Tuning a nanobody against an ASCH domain protein

Our target is an ASCH domain-containing protein from the TACK group of archaea: MKVLKFKGKYKSWIISGRKRSTIRMETSLNPGDLVYLEAGEERIGEAIIREVRELSLGEIDDDLAREDGFQSVDDLIDELISIYGDEIFNRRLKLIRFDLIGRD

Our starting binder is a nanobody of 119 residues: QLQLVESGGGLVQAGGSLRLSCTASGRAYIMGWFRQGPGKEREFVALILGRGGSTYYADSVKGRFTISRDNAKNTLYLQMNSLKSEDTAVYYCAAVPARDGPEPGKFYWGKGTRVTVSS

Predicted starting complex, target first:
């Protein structure tokens, strides 16, 4: 079973349903995959991957940012830069949508 | 279909300054500059969001380049100071049309303007 890892600060966001997606540079995940979610070395539980698609930076709006757990596009972009650097502007990203289906 | 026309490219001595402009045929949500140097892939330079919102810069240009926009004129600017030979490239304007436009989320590209920095 694959493990999808997050910063520890996102644990409460994922458990509450505030964060229902993640944006990555690359992924091997497919829709229907069963994964474990971890945040900051802590296990959250099992999730099912609902969608994996390419994401152009221009597609990021406030609705998508809120689904990802952020208040605004600016906040999401700032976080992506902090994780990946400015390379996010040179390539397409992957949007991964998931549903938490079981907790540990 | 968003049309983008760049201007302001030219030959400049190292240490000099140059200002690029890009006029869009309509309102844009996101506007930015990319560049392609000799033998290199196109790379990000700077981006400005929406209504005079957040600005983002490649590390190689931080502190030297300033992006700005005039929403009333649908015009994007890049002020380039302290130019280096490494800044020699074709500079491309890029924009995402306003969300109520025909293909939201798609970047449109200009044809580019050449900047040559001589030593």
């Amino acid at each position: 079973m694959k493990v999808l890892k997050f910063k520890g600060k996102y644990k409460s966001w994922i458990i509450s349903g505030r964060k229902r997606s993640t944006i990555r540079m690359e992924t091997s995940l497919n829709p229907g995959d069963l994964v474990y979610l971890e945040a900051g070395e802590e296990r959250i539980g099992e999730a099912i991957i609902r969608e994996v698609r390419e994401l152009s930076l221009g597609e990021i709006d406030d609705d998508l940012a809120r689904e990802d757990g952020f208040q605004s596009v600016d906040d999401l972009i700032d976080e992506l830069i902090s994780i990946y650097g400015d390379e996010i502007f040179n390539r397409r990203l992957k949007l991964i949508r998931f549903d938490l289906i079981g907790r540990d | 279909q968003l049309q983008l026309v760049e201007s302001g490219g030219g030959l400049v001595q190292a240490g000099g300054s140059l200002r690029l402009s890009c006029t869009a045929s309509g309102r844009a949500y996101i506007m930015g500059w990319f560049r392609q140097g000799p033998g290199k892939e196109r790379e990000f330079v700077a981006l400005i969001l929406g209504r005079g919102g957040s600005t983002y810069y490649a590390d190689s240009v931080k502190g030297r380049f300033t992006i700005s926009r005039d929403n009333a004129k649908n015009t994007l600017y890049l002020q380039m100071n302290s130019l280096k030979s490494e800044d020699t490239a074709v500079y491309y304007c890029a924009a995402v049309p306003a969300r109520d436009g025909p293909e939201p989320g798609k970047f449109y590209w200009g044809k580019g303007t050449r900047v040559t920095v001589s030593s």

The site is largely helical. On the target, it takes in the stretch from Ser56 to Asp61, the acidic Asp74, Asp78 and Asp86, and a hydrophobic patch of Ile77, Ile81 and Phe89, where the binder rests its Tyr56. Numbering runs sequentially along each chain, with no antibody scheme. Every structure and outcome here is a computed prediction, not a laboratory measurement.

We begin with I30Q. The binder's Ile30 only grazes target Leu57 and Gly58. With this mutation, predicted binding is stronger, and we carry it forward. Gln30 hydrogen-bonds to the backbone of target Ile60, while binder Tyr29 gives up its own bond there and binder Phe44 leaves target Asp86. An amide probably suits this exposed backbone better than a hydrocarbon does.

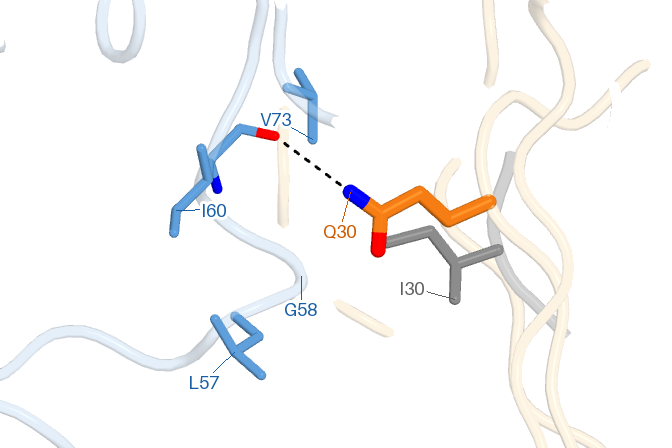
I30Q is shown with the old side chain in gray, the new one in orange, and target Leu57, Gly58, Ile60 and Val73 in blue. In every panel, a dashed line is a polar contact in that particular model; the discussion ignores those that don't recur across predictions.

Next comes G52S, at a binder glycine with no steady partner on the target. This candidate ranks higher and becomes the best design so far. Ser52 hydrogen-bonds to target Asp74, and the binder gains packing against target Gly58 and Val73. The added hydroxyl plausibly helps anchor this loop to the carboxylate.

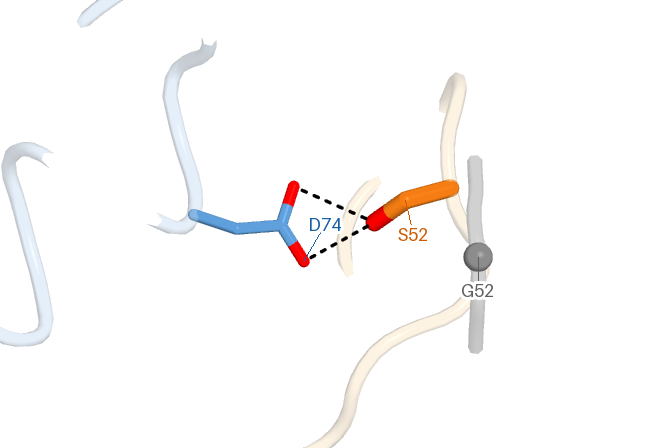
G52S is shown beside target Asp74.

Now take V96R, where the binder's valine lies against target Glu59. Predicted binding is far weaker, and the binder cannot be placed with confidence. A positive charge looks attractive beside a glutamate, but there may be too little room for arginine.

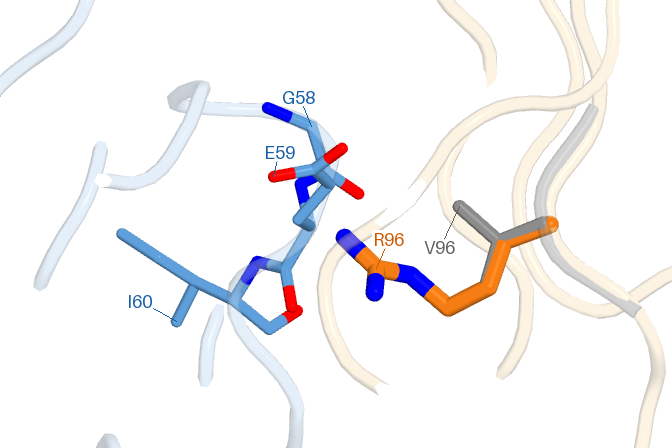
V96R is laid onto the earlier design's pose, near target Gly58, Glu59 and Ile60.

V96K replaces that same valine, next to target Glu59, with lysine. The candidate ranks far lower, again without a reliable pose. Both long, charged side chains fare badly, which suggests a spot suited to something compact and nonpolar.

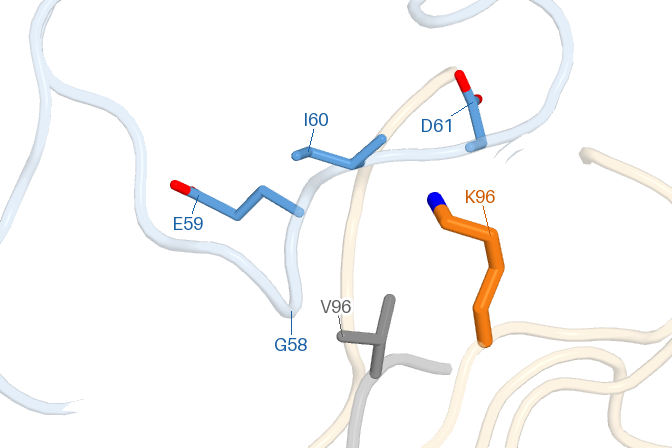
V96K appears with target residues Gly58 through Asp61.

R51Y changes a binder arginine that forms a salt bridge with target Asp62. The modelled interaction gets much weaker, and no dependable arrangement emerges. Tyrosine carries no positive charge, so the lost pairing is the likely cause.

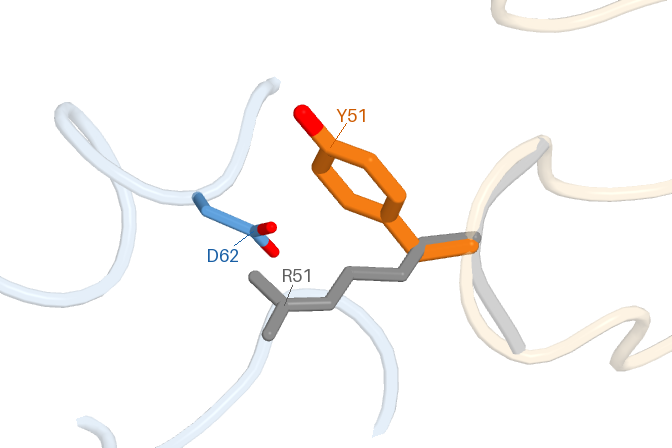
R51Y is overlaid on the earlier design's pose beside target Asp62.

Q30I restores the binder's original isoleucine, now with Ser52 present. The glutamine it replaces touches target Gly58 and bonds to the backbone of Ile60. This candidate ranks far lower. The pose shifts, Ile30 finds no steady contact, and packing on target Asp61 and Val73 is lost. The glutamine's bond apparently helps set how the nanobody sits.

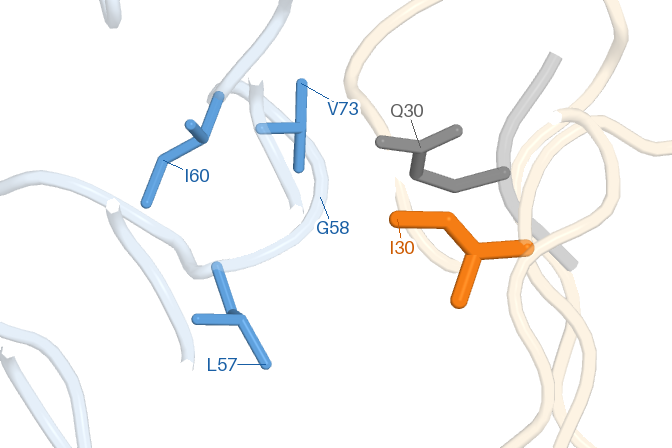
Q30I is drawn among target Leu57, Gly58, Ile60 and Val73.

In K106R, the binder's lysine just brushes target Glu59. Predicted binding is essentially unchanged, so we keep lysine. Arginine makes the same glancing contact, and presumably neither side chain contributes much.

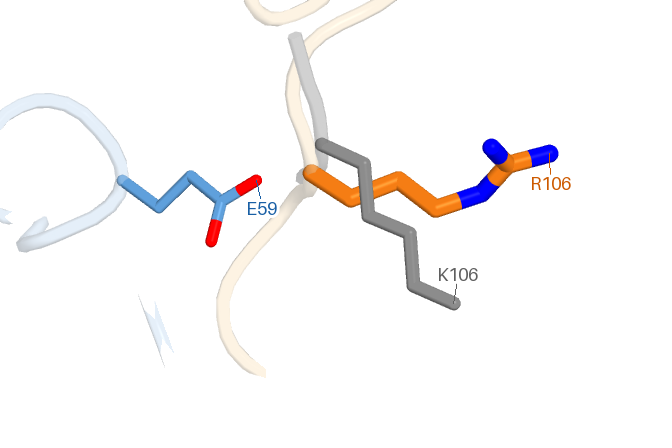
K106R is shown next to target Glu59.

S54Q alters a binder serine that hydrogen-bonds to target Asp74. The mutation is predicted to diminish binding sharply, and it leaves the pose uncertain. Glutamine can donate hydrogen bonds too, but it is probably too long for a partner this close.

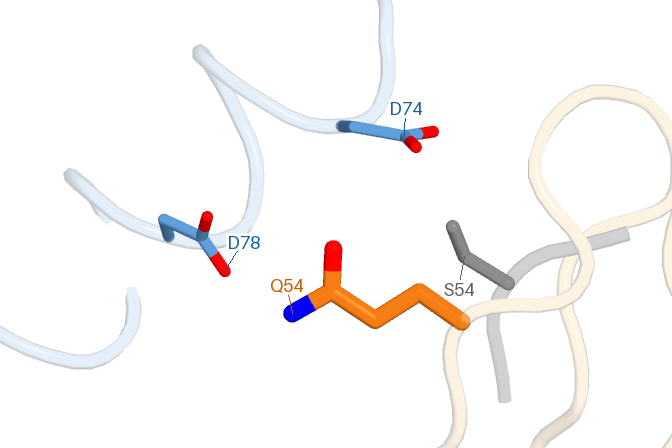
S54Q appears with target Asp74 and Asp78.

G105A adds a methyl group where the binder's glycine lightly touches target Glu59. The candidate ranks lower. Ala105 packs against target Glu59 and Asp61, and the binder shifts, gaining contact with target Asp86 and Phe89 while its Gln30 loses both packing and backbone bond. The new contacts seem not to repay the ones they displace.

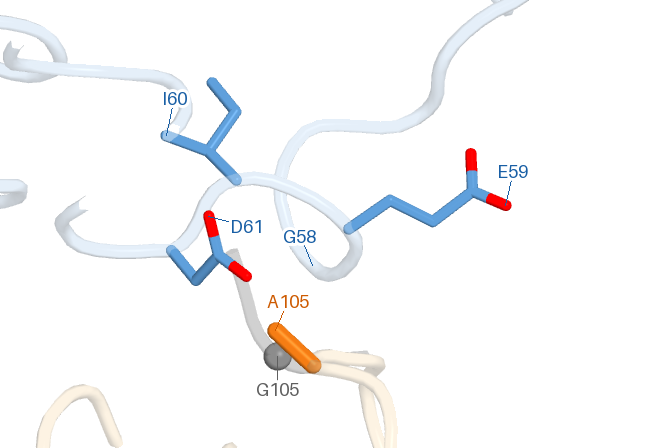
G105A is shown near target Gly58 through Asp61, with the old binder laid onto the new pose.

Consider F107E. The binder's phenylalanine rests on target Ser56 and Gly58, and its backbone hydrogen-bonds to target Glu59. The mutation is predicted to boost binding, and it joins I30Q and G52S in the best design so far. Glu107 keeps the backbone bond, packs against target Glu59 and adds a hydrogen bond to target Ser56, although binder Leu47 leaves target Gly58. The new bond may outweigh the repulsion between the neighboring glutamates.

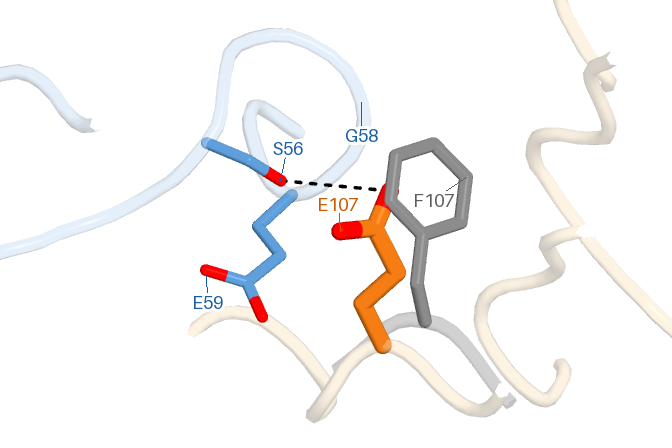
F107E is drawn with target Ser56, Gly58 and Glu59.

With Y29V we turn to a binder tyrosine that now leans on target Asp61 and hydrogen-bonds to Asp62. Predicted binding is much weaker, with no trustworthy placement of the binder. Valine has neither the ring's reach nor its hydroxyl, which likely explains the drop.

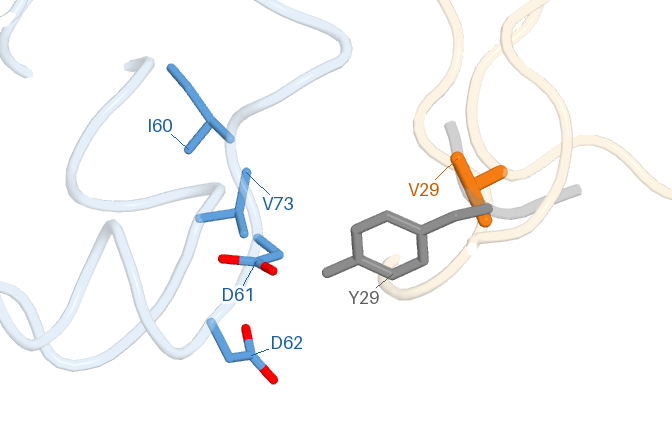
Y29V appears with target Ile60, Asp61, Asp62 and Val73.

L49N changes a binder leucine nestled against target Val73, Asp74 and Ile77. This candidate ranks far lower, and its pose is unresolved. A polar amide is presumably a poor substitute against the hydrophobic side of that helix.

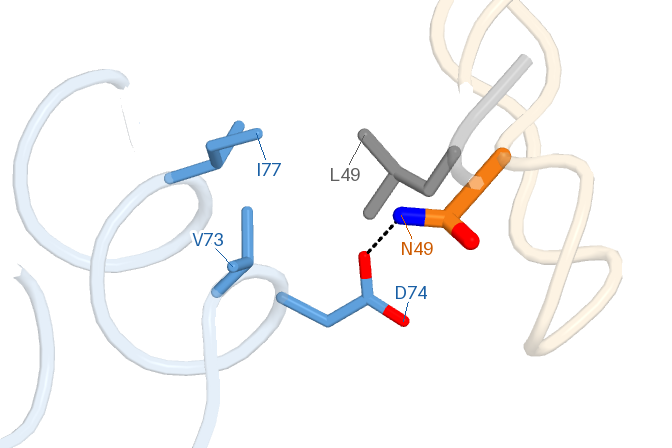
L49N is shown against target Val73, Asp74 and Ile77.

Y29T puts threonine in place of the binder tyrosine that contacts target Asp61 and Asp62. The modelled interaction gets far weaker. Thr29 makes no lasting contact, binder Val96 moves from target Glu59 to Gly58, and binder Glu107 loses its backbone bond. Taken with valine, this suggests that the position needs reach, and that a hydroxyl on a short side chain is not enough.

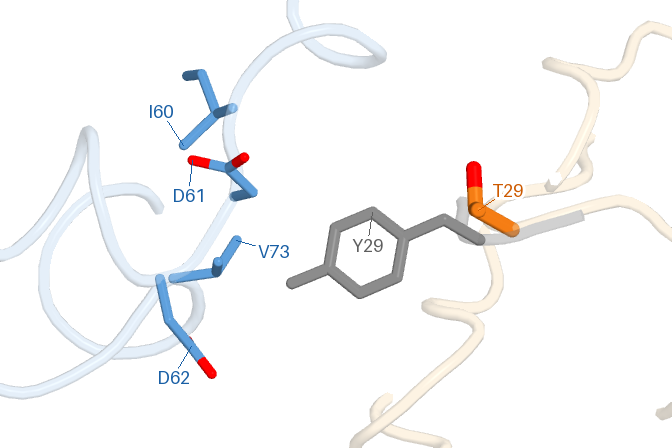
Y29T is drawn near target Ile60, Asp61, Asp62 and Val73.

In P104I, the binder's proline sits against target Arg53, Glu59 and Leu64. Predicted binding is weaker. Isoleucine touches the same residues, so the contacts do not explain the result. Perhaps proline's rigid ring helps shape the loop.

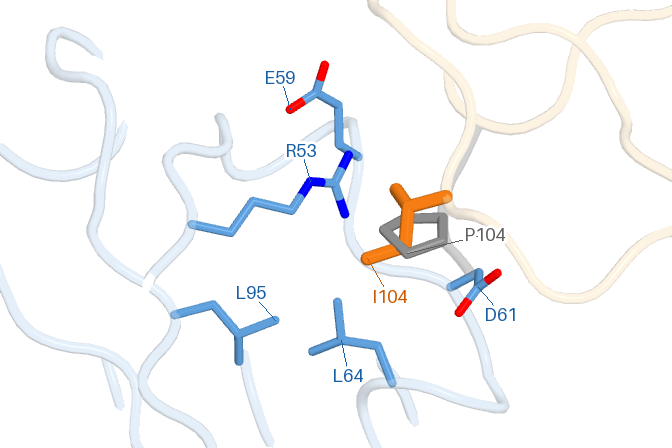
P104I appears among target Arg53, Glu59, Asp61, Leu64 and Leu95.

E107H replaces the binder glutamate that bonds to target Ser56 and, through its backbone, to Glu59, which it also lies against. The candidate ranks far lower. His107 retains only the bond to target Ser56, while binder Tyr29 loses its bond to target Asp62 and binder Val96 shifts to target Gly58. Reaching that serine therefore seems insufficient, and glutamate's advantage may lie in doing so while preserving the surrounding fit.

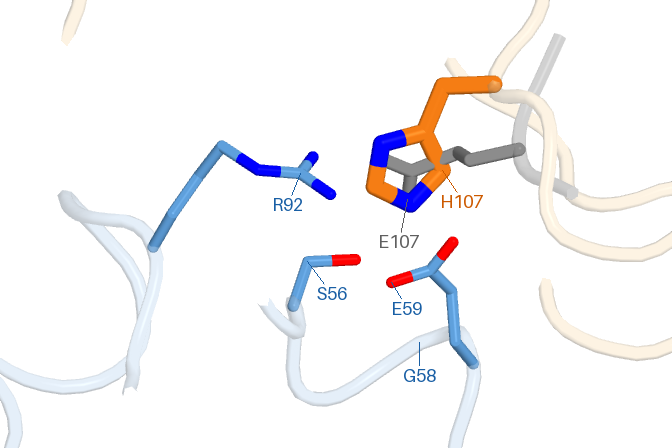
E107H is shown with target Ser56, Gly58, Glu59 and Arg92.

Q30S shortens the binder glutamine that contacts target Gly58 and bonds to the backbone of Ile60. The mutation is predicted to diminish binding. Ser30 bonds to the backbone of target Gly58 instead. Binder Tyr29 switches its bond from target Asp62 to the Ile60 backbone, and binder Ser52 loses its bond to target Asp74. Glutamine's length probably lets it reach the backbone while its neighbors keep their partners.

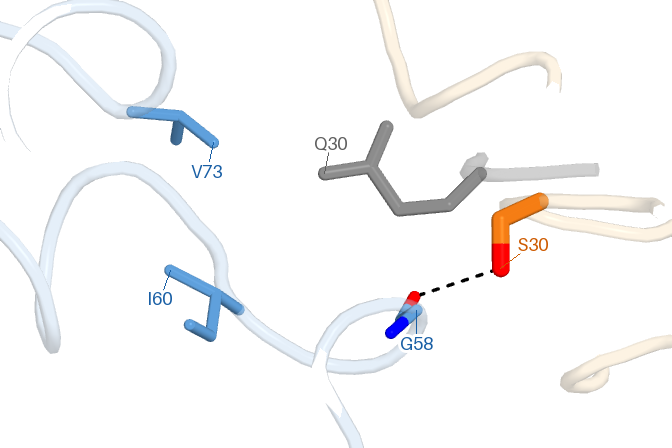
Q30S is drawn beside target Gly58, Ile60 and Val73.

The best design overall carries I30Q, G52S and F107E: QLQLVESGGGLVQAGGSLRLSCTASGRAYQMGWFRQGPGKEREFVALILGRSGSTYYADSVKGRFTISRDNAKNTLYLQMNSLKSEDTAVYYCAAVPARDGPEPGKEYWGKGTRVTVSS

It ranks far higher than the starting nanobody, although its modelled interface is only moderately confident.

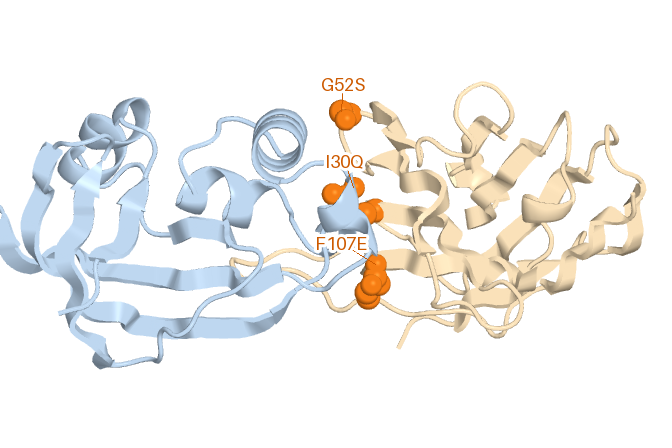
The whole final complex is shown with the target in pale blue, the binder in pale orange, and the side chains that differ from the start as orange spheres.

So what does this target want from a binder? Along the target stretch from Ser56 to Asp62, the predictions favor polar groups with sufficient reach. The binder's Gln30 bonds to the backbone, its Tyr29 and Arg51 engage target Asp62, and its Glu107 spans target Ser56 and Glu59. At target Asp74, they favor short hydroxyl side chains, the binder's Ser52 and Ser54.

They also favor snug nonpolar packing from binder Leu49, Val96 and Pro104, with glycine at 105, while position 106 accepts lysine or arginine. The final model has binder Phe44 and Tyr56 on the hydrophobic patch and binder Glu103 paired with target Arg53 and Arg97, though no candidate tests those positions.

The predictions argue against long positive side chains at binder position 96, short ones at 29, extra bulk at 54 or 105, a polar amide at 49, histidine at 107, and giving up the charge at 51. Acidic as this site is, the modelled interface seems to depend on the size and placement of a side chain at least as much as on its charge.